Designing a minibinder against a bacterial DUF1643 domain-containing protein

The site on this bacterial DUF1643 domain-containing protein mixes exposed tyrosines and aliphatic side chains with charges of both signs. A binder has to cover the greasy parts without stranding the charged ones away from water.

Target sequence: MVVTKKKENKMEKGAILSDNRQYRYCLWRIWDNKKSLVMFIGLNPSTADENHDDRTIKRCIGFAKEWGYGGIYMTNLFAYRSTSPKNLYEVVSPIGDNNDRFISEYADRCKLIIACWGNHGRYLDRSLEVKKLINNLYCLELNNSGEPKHPLYVRKDQQITKFN

Starting binder: SLSDDELDKIAVLSTELAKILSNEQFEEIVKKFEKKNPGKKINYDIEKSSEKAERHSKARVLFPILYYLAEEIKEKNQ

Here is the predicted structure of the unmutated complex.
């Protein structure tokens, strides 16, 4: 696994990816290390890496800043990087060998943990497994299924609620 | 093709079936699907490093099988 850390314009940025970069286990953006951190747990990584934000990361940063936090960690139910959730159903090991350990370890560094993985989080019991792994989960908004909505599908002024 | 809601239901069903099918039942389902659908490309490899990995591999194999079955049924009911 490759851990890459950078500082740019007073922001600490980084990510933990597999050697072939097909799995992303964690990504962070920290702009004020004197403030608390929030973790978002999504379905699976898309294009963002240690150097680049995607729309989801930018939205999560926006929420964290609005709530008064100093940074984010981004983790996922499945560490396999893809732009389409359908690819998860074709991959032999979509979760990644160490993914739950990364979720737990980085969750311990955060004051608030937001579930936002959508309906597909029920595949392979991942929603259930992570709800057991992390005792104090919140969400932005629930789908009709009871699964937590993706950050791009909620209003920017959305208030959090208890998930588990 | 199937809606997002239908895909979610298939994902749940594939996950649950992998928990309850015997190896014989699973292999019979695969054999029947392959015989009826020789042109479909599915990775049938099963990771046997752990019970959890094996169950996940079975769910991955079951998902496209259920997807194609659901598509076939939906077309016949139109």
């Amino acid at each position: 696994m490759v851990v890459t850390k950078k500082k740019e314009n007073k922001m600490e940025k980084g990510a933990i990816l597999s050697d072939n970069r097909q799995y992303r286990y964690c990504l962070w953006r920290i702009w004020d290390n004197k403030k608390s951190l929030v973790m978002f747990i999504g379905l699976n990584p898309s294009t963002a890496d240690e150097n680049h934000d995607d729309r989801t990361i930018k939205r999560c940063i926006g929420f964290a800043k609005e709530w008064g936090y100093g940074g984010i960690y981004m983790t996922n139910l499945f560490a396999y990087r893809s732009t389409s959730p359908k690819n998860l159903y074709e991959v032999v090991s979509p979760i990644g060998d160490n993914n739950d350990r990364f979720i737990s370890e980085y969750a311990d560094r955060c004051k608030l943990i937001i579930a936002c993985w959508g309906n597909h989080g029920r595949y392979l019991d991942r929603s259930l497994e992570v709800k057991k792994l992390i005792n104090n989960l919140y969400c932005l908004e629930l789908n009709n299924s009871g699964e937590p909505k993706h950050p791009l599908y909620v209003r920017k002024d959305q208030q959090i609620t208890k998930f588990n | 093709s199937l809606s997002d809601d239908e895909l979610d239901k298939i994902a749940v069903l594939s996950t649950e079936l992998a928990k309850i099918l015997s190896n014989e039942q699973f292999e019979e389902i695969v054999k029947k699907f392959e015989k009826k659908n020789p042109g479909k490309k599915i990775n049938y490899d099963i990771e046997k490093s752990s019970e959890k990995a094996e169950r996940h591999s079975k769910a991955r194999v079951l998902f496209p099988i259920l997807y194609y079955l659901a598509e076939e049924i939906k077309e016949k009911n139109q």

All structures and binding outcomes here were computed rather than measured. The 78-residue binder met the site with helices 1 and 3, and every residue numbered 86 or above is the target's. Each step began from the best design so far.

The first step was D8→L/T15→Y, in helix 1. D8 had touched target N119 and formed a salt bridge with R122, while T15 lay against L124 and hydrogen-bonded to its backbone. Honestly, the mutant looked like an improvement in the prediction, and both changes were kept. L8 rested on N119 and H120, Y15 covered L124 and D125, and binder F63 reached K86 and E90. Broader packing may have repaid the lost polar bonds.

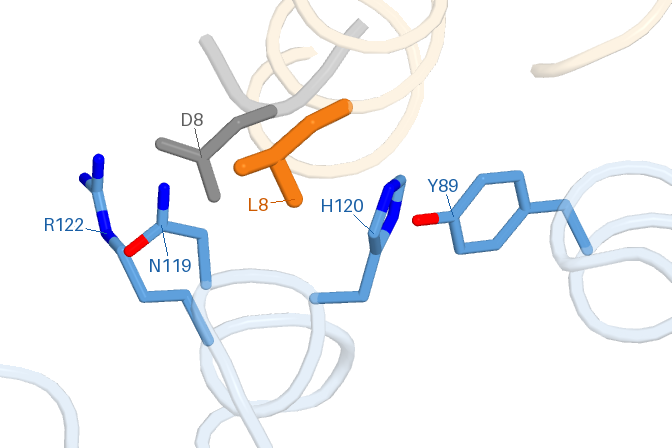
D8→L near target N119, H120 and R122, with the old side chain gray, the new one orange and target residues blue. Here and below, any dashes link polar atoms that lie close in one sampled model; the text counts only contacts that most of the models share.

Next came E16→H/H56→L. E16 sat near the like charge of target D125, and H56, in helix 3, touched L124. We'd expect much weaker binding from this variant than from the best design so far, and it was dropped. L56 still met L124, but H16 had no steady partner and binder K19 lost its salt bridge to D125, perhaps outweighing any relief of repulsion.

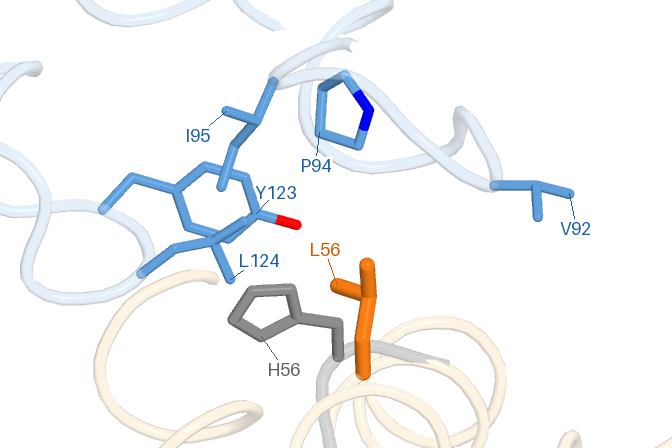
H56→L beside target V92, I95 and L124.

In D4→N/F63→L, the aspartate had hydrogen-bonded to target H120 and the phenylalanine had spanned K86, Y89 and E90. The prediction left the best design so far as the better binder. N4 only grazed H120 and L63 kept just Y89, suggesting that leucine lacked the ring's reach.

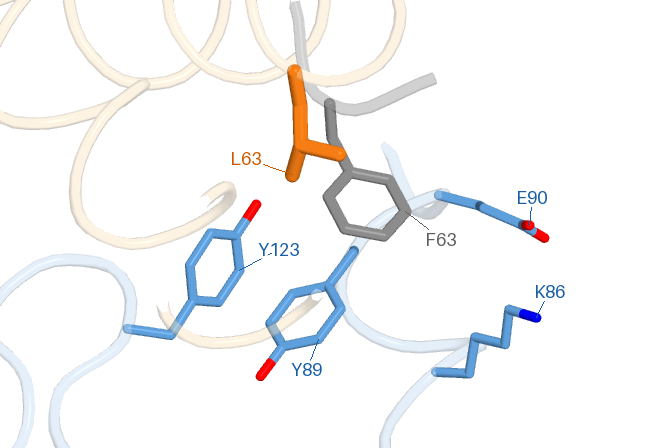
F63→L with target K86, Y89 and E90.

L8→D/R60→A replaced the leucine on target N119 and H120 and the helix 3 arginine lying along E90, V91 and V92. Relative to the best design so far, it was predicted to bind far worse. D8 hydrogen-bonded to Y89 and H120, but A60 reached only E90. Uncovering the valines and taking a carboxylate out of water could both have been costly.

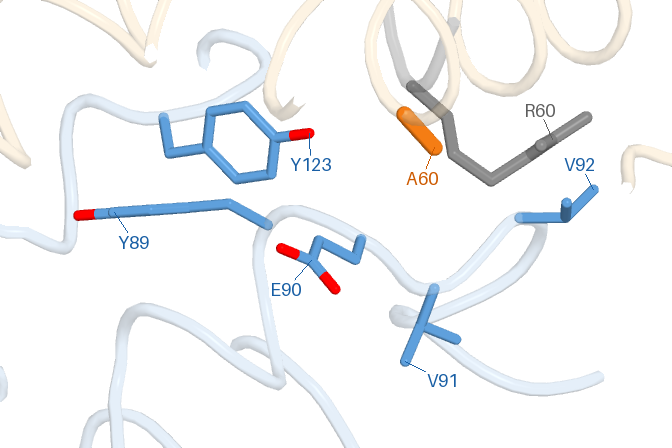
R60→A with target E90, V91 and V92.

The fifth step was L7→V/Y15→R/Y67→W. L7 had brushed target K86 and Y89, Y15 covered L124 and D125, and Y67 leaned on K86. Modelled binding strength seemed far lower than for the best design so far. The binder could not be placed reliably, so contacts offered no explanation.

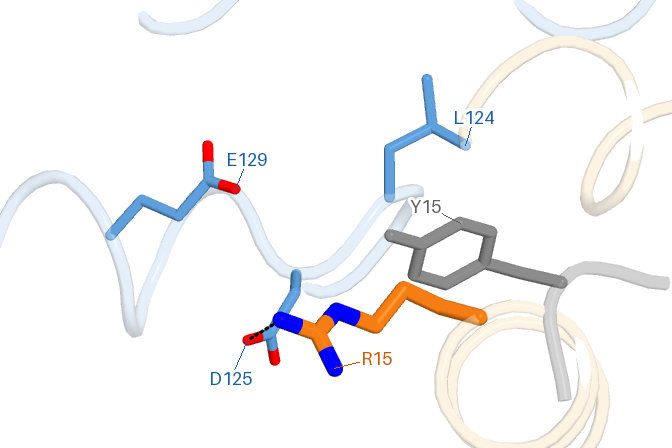
Y15→R near target L124, D125 and E129.

D4→S/F63→Y changed the hydrogen-bond partner of target H120 and the ring over K86, Y89 and E90. In the prediction this looked like a wash, and it was not kept. S4 preserved the hydrogen bond and Y63 held Y89 and E90, so each apparently did most of its predecessor's job.

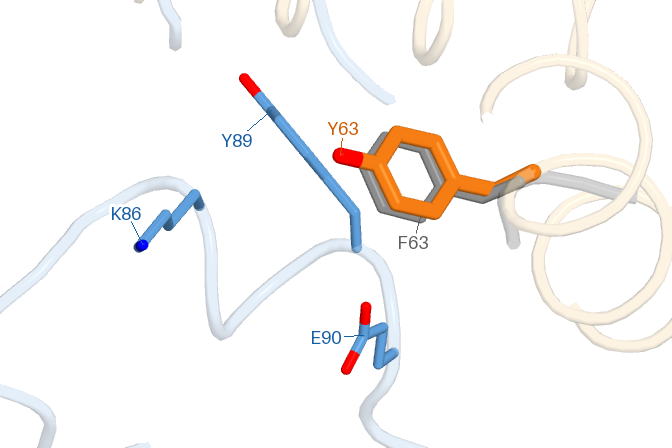
F63→Y beside target K86, Y89 and E90.

K19→V/H56→I replaced the lysine paired with target D125 and the histidine against L124. Expected binding was much weaker than for the best design so far. I56 stayed on L124, but V19 made no lasting contact. As in the second step, the salt bridge and the histidine disappeared together, and either could have mattered.

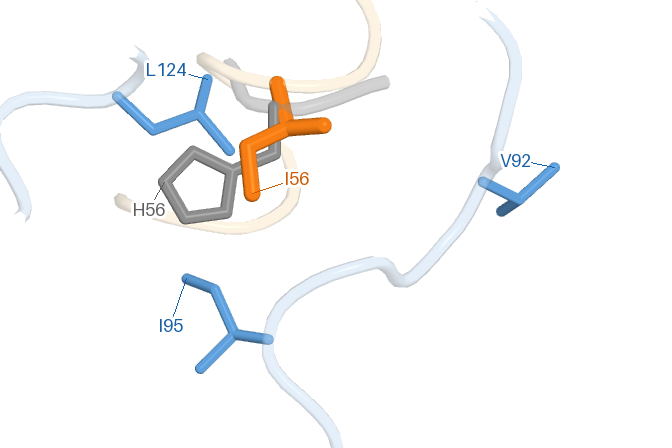
H56→I with target V92, I95 and L124.

Then came L8→I/K52→Q/F63→E. L8 had met target N119 and H120, K52 formed a salt bridge with E129, and F63 covered K86, Y89 and E90. With these changes, the best design so far remained the better predicted binder by a wide margin. No trustworthy arrangement emerged, though a glutamate beside E90 would plausibly be repelled.

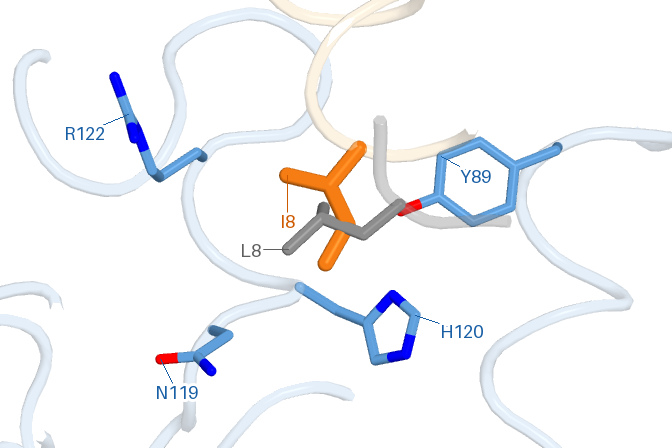
L8→I near target Y89, N119 and H120.

Y15→V/K19→R/R60→W altered the binder's contacts with target L124 and D125 and with the stretch from E90 to V92. Relative to the best design so far, it was computed to bind far worse. Yet V15 touched Y123 and L124, R19 kept the D125 salt bridge, and W60 covered the same stretch while hydrogen-bonding to the E90 backbone. The contacts did not explain so large a loss.

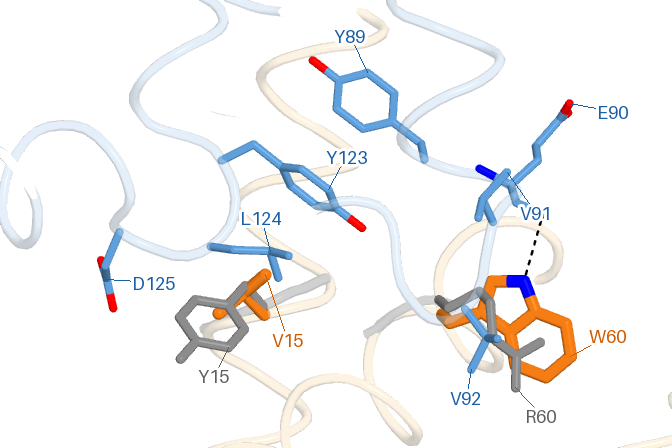
R60→W and Y15→V with target E90, V91, V92, Y123 and L124.

The tenth step, F63→Y/Y67→K, changed two helix 3 rings that touched target K86, the first also meeting Y89 and E90. Predicted binding strength seemed higher than for the best design so far, and both changes were carried forward. Y63 held Y89 and E90, K67 had no steady partner, and binder D4 traded its H120 hydrogen bond for a salt bridge with K86. Since Y63 had brought no gain alongside S4, the lysine may have helped, perhaps through its charge near E90, but it was never tested alone.

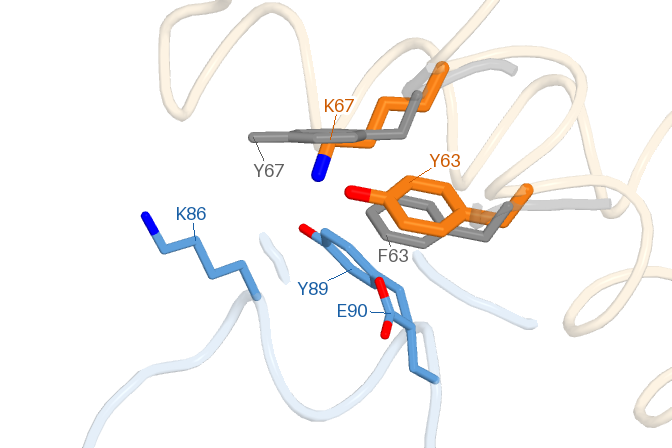
F63→Y and Y67→K with target K86, Y89 and E90.

K52→D/R60→L replaced the partner of target E129 and the arginine along E90, V91 and V92. Frankly, the modelled mutant looked like a large step backward. D52 now faced E129 with a like charge, and L60 missed V91. Losing two positive charges beside target glutamates was a likely cause.

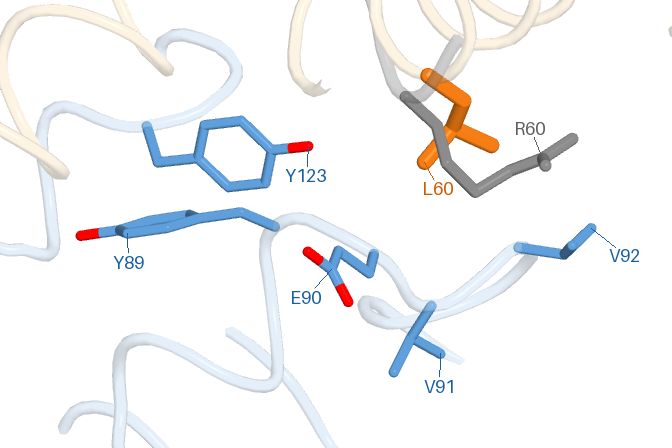
R60→L beside target E90, V91 and V92.

In L7→I/L8→R/A11→F, L7 had skimmed target K86 and Y89, L8 lay on N119 and H120, and A11 nestled against Y89 and Y123. We'd expect this variant to bind far more weakly than the best design so far. Its placement was uncertain. Phenylalanine may have crowded the tyrosines, and arginine may have repelled target R122.

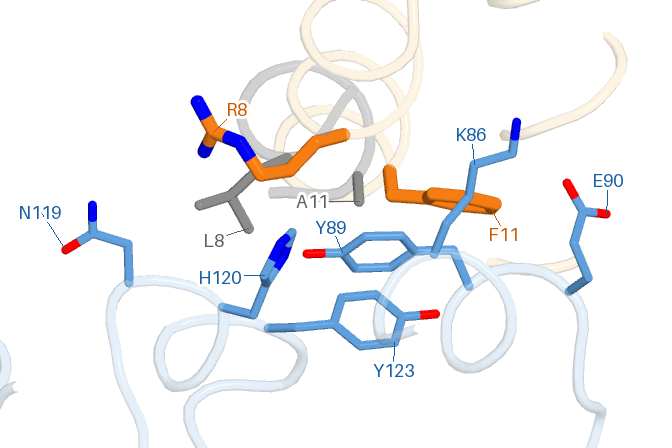
A11→F and L8→R among target Y89, N119, H120 and Y123.

A11→D/V12→Q/Y15→Q changed the helix 1 face that met target Y89 and Y123 through A11, R122 through V12, and L124 and D125 through Y15. The best design so far was predicted to remain much the better binder. Again no dependable complex emerged, possibly because these polar groups were costly to bury against tyrosine and leucine.

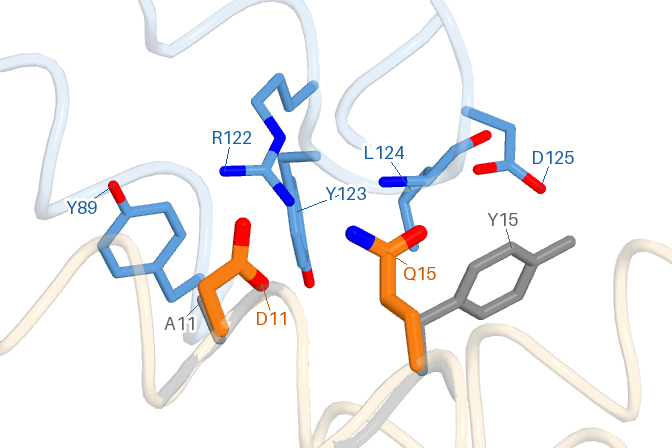
A11→D and Y15→Q, laid onto the earlier design's pose, with target Y89, Y123, L124 and D125.

L8→F/R60→E exchanged the leucine on target N119 and H120 and the arginine spanning E90 to V92. Relative to the best design so far, predicted binding was far worse. F8 added Y89, while E60 kept V92 and hydrogen-bonded to the S93 backbone but left E90 and V91. Binder K52 also lost its E129 salt bridge. Reversing the charge beside E90 probably contributed.

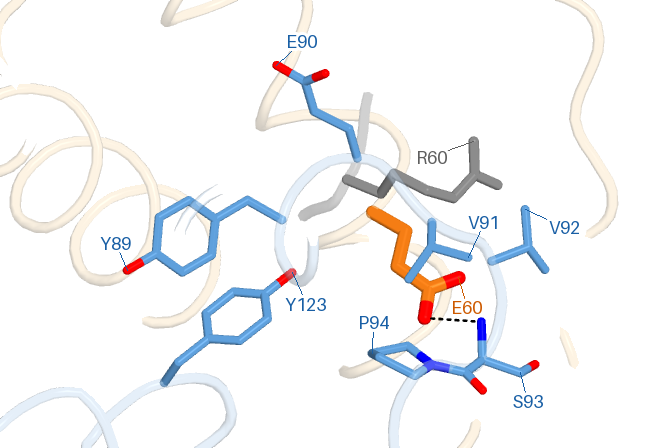
R60→E with target E90, V91, V92 and S93.

S14→A/V61→A/P64→L changed one helix 1 and two helix 3 residues, none in steady contact with the target. Computed binding strength seemed higher than for the best design so far, and all three were kept. A14 and A61 stayed out of contact, but L64 touched target E90, binder R60 hydrogen-bonded to that glutamate's backbone, and K67 formed a salt bridge with it. Replacing a proline may have steadied helix 3, although the helix-favoring alanines could share the credit.

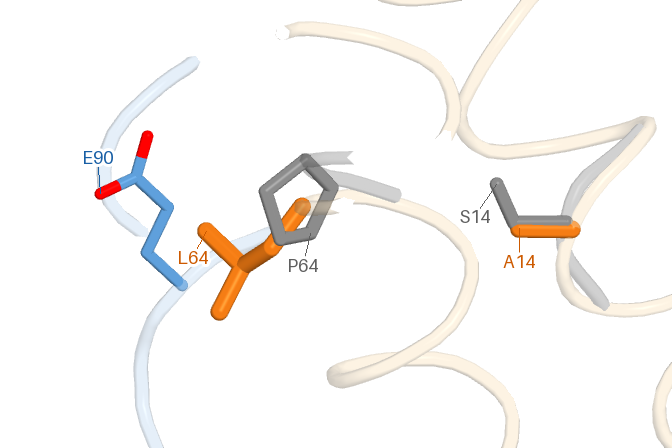
P64→L and S14→A with target E90.

That design was the best overall, with a confidently modelled interface and far better predicted binding than the start. It carried D8→L/S14→A/T15→Y/V61→A/F63→Y/P64→L/Y67→K.

Final binder: SLSDDELLKIAVLAYELAKILSNEQFEEIVKKFEKKNPGKKINYDIEKSSEKAERHSKARALYLILKYLAEEIKEKNQ

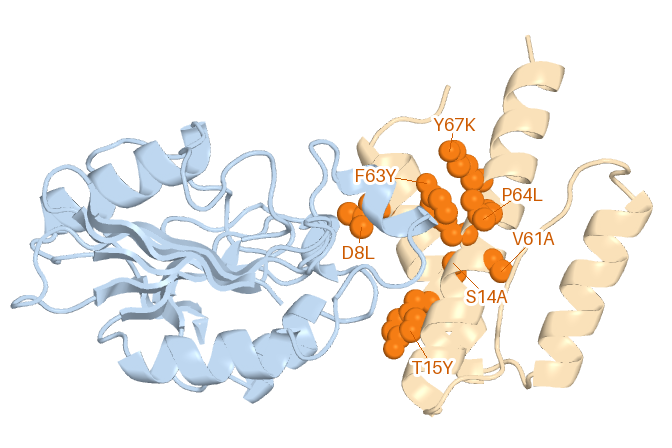
The final complex, with the target pale blue, the binder pale orange and side chains that differ from the start as orange spheres.

Because changes always came in groups, the preferences at single positions remained inferences. On binder helix 1, the predictions favored leucine at 8 against target N119 and H120, a small alanine at 11 against Y89 and Y123, tyrosine at 15 over L124, and lysine at 19 for D125. On helix 3, they favored lysine at 52 for E129, histidine at 56 on L124, arginine at 60 along E90 to V92, an aromatic ring at 63 on Y89, and leucine at 64 and lysine at 67 around E90. They disfavored variants that put bulk or charge at 11, made 56 aliphatic, removed the rings at 15 or 63, replaced R60, or set acids opposite the target's glutamates.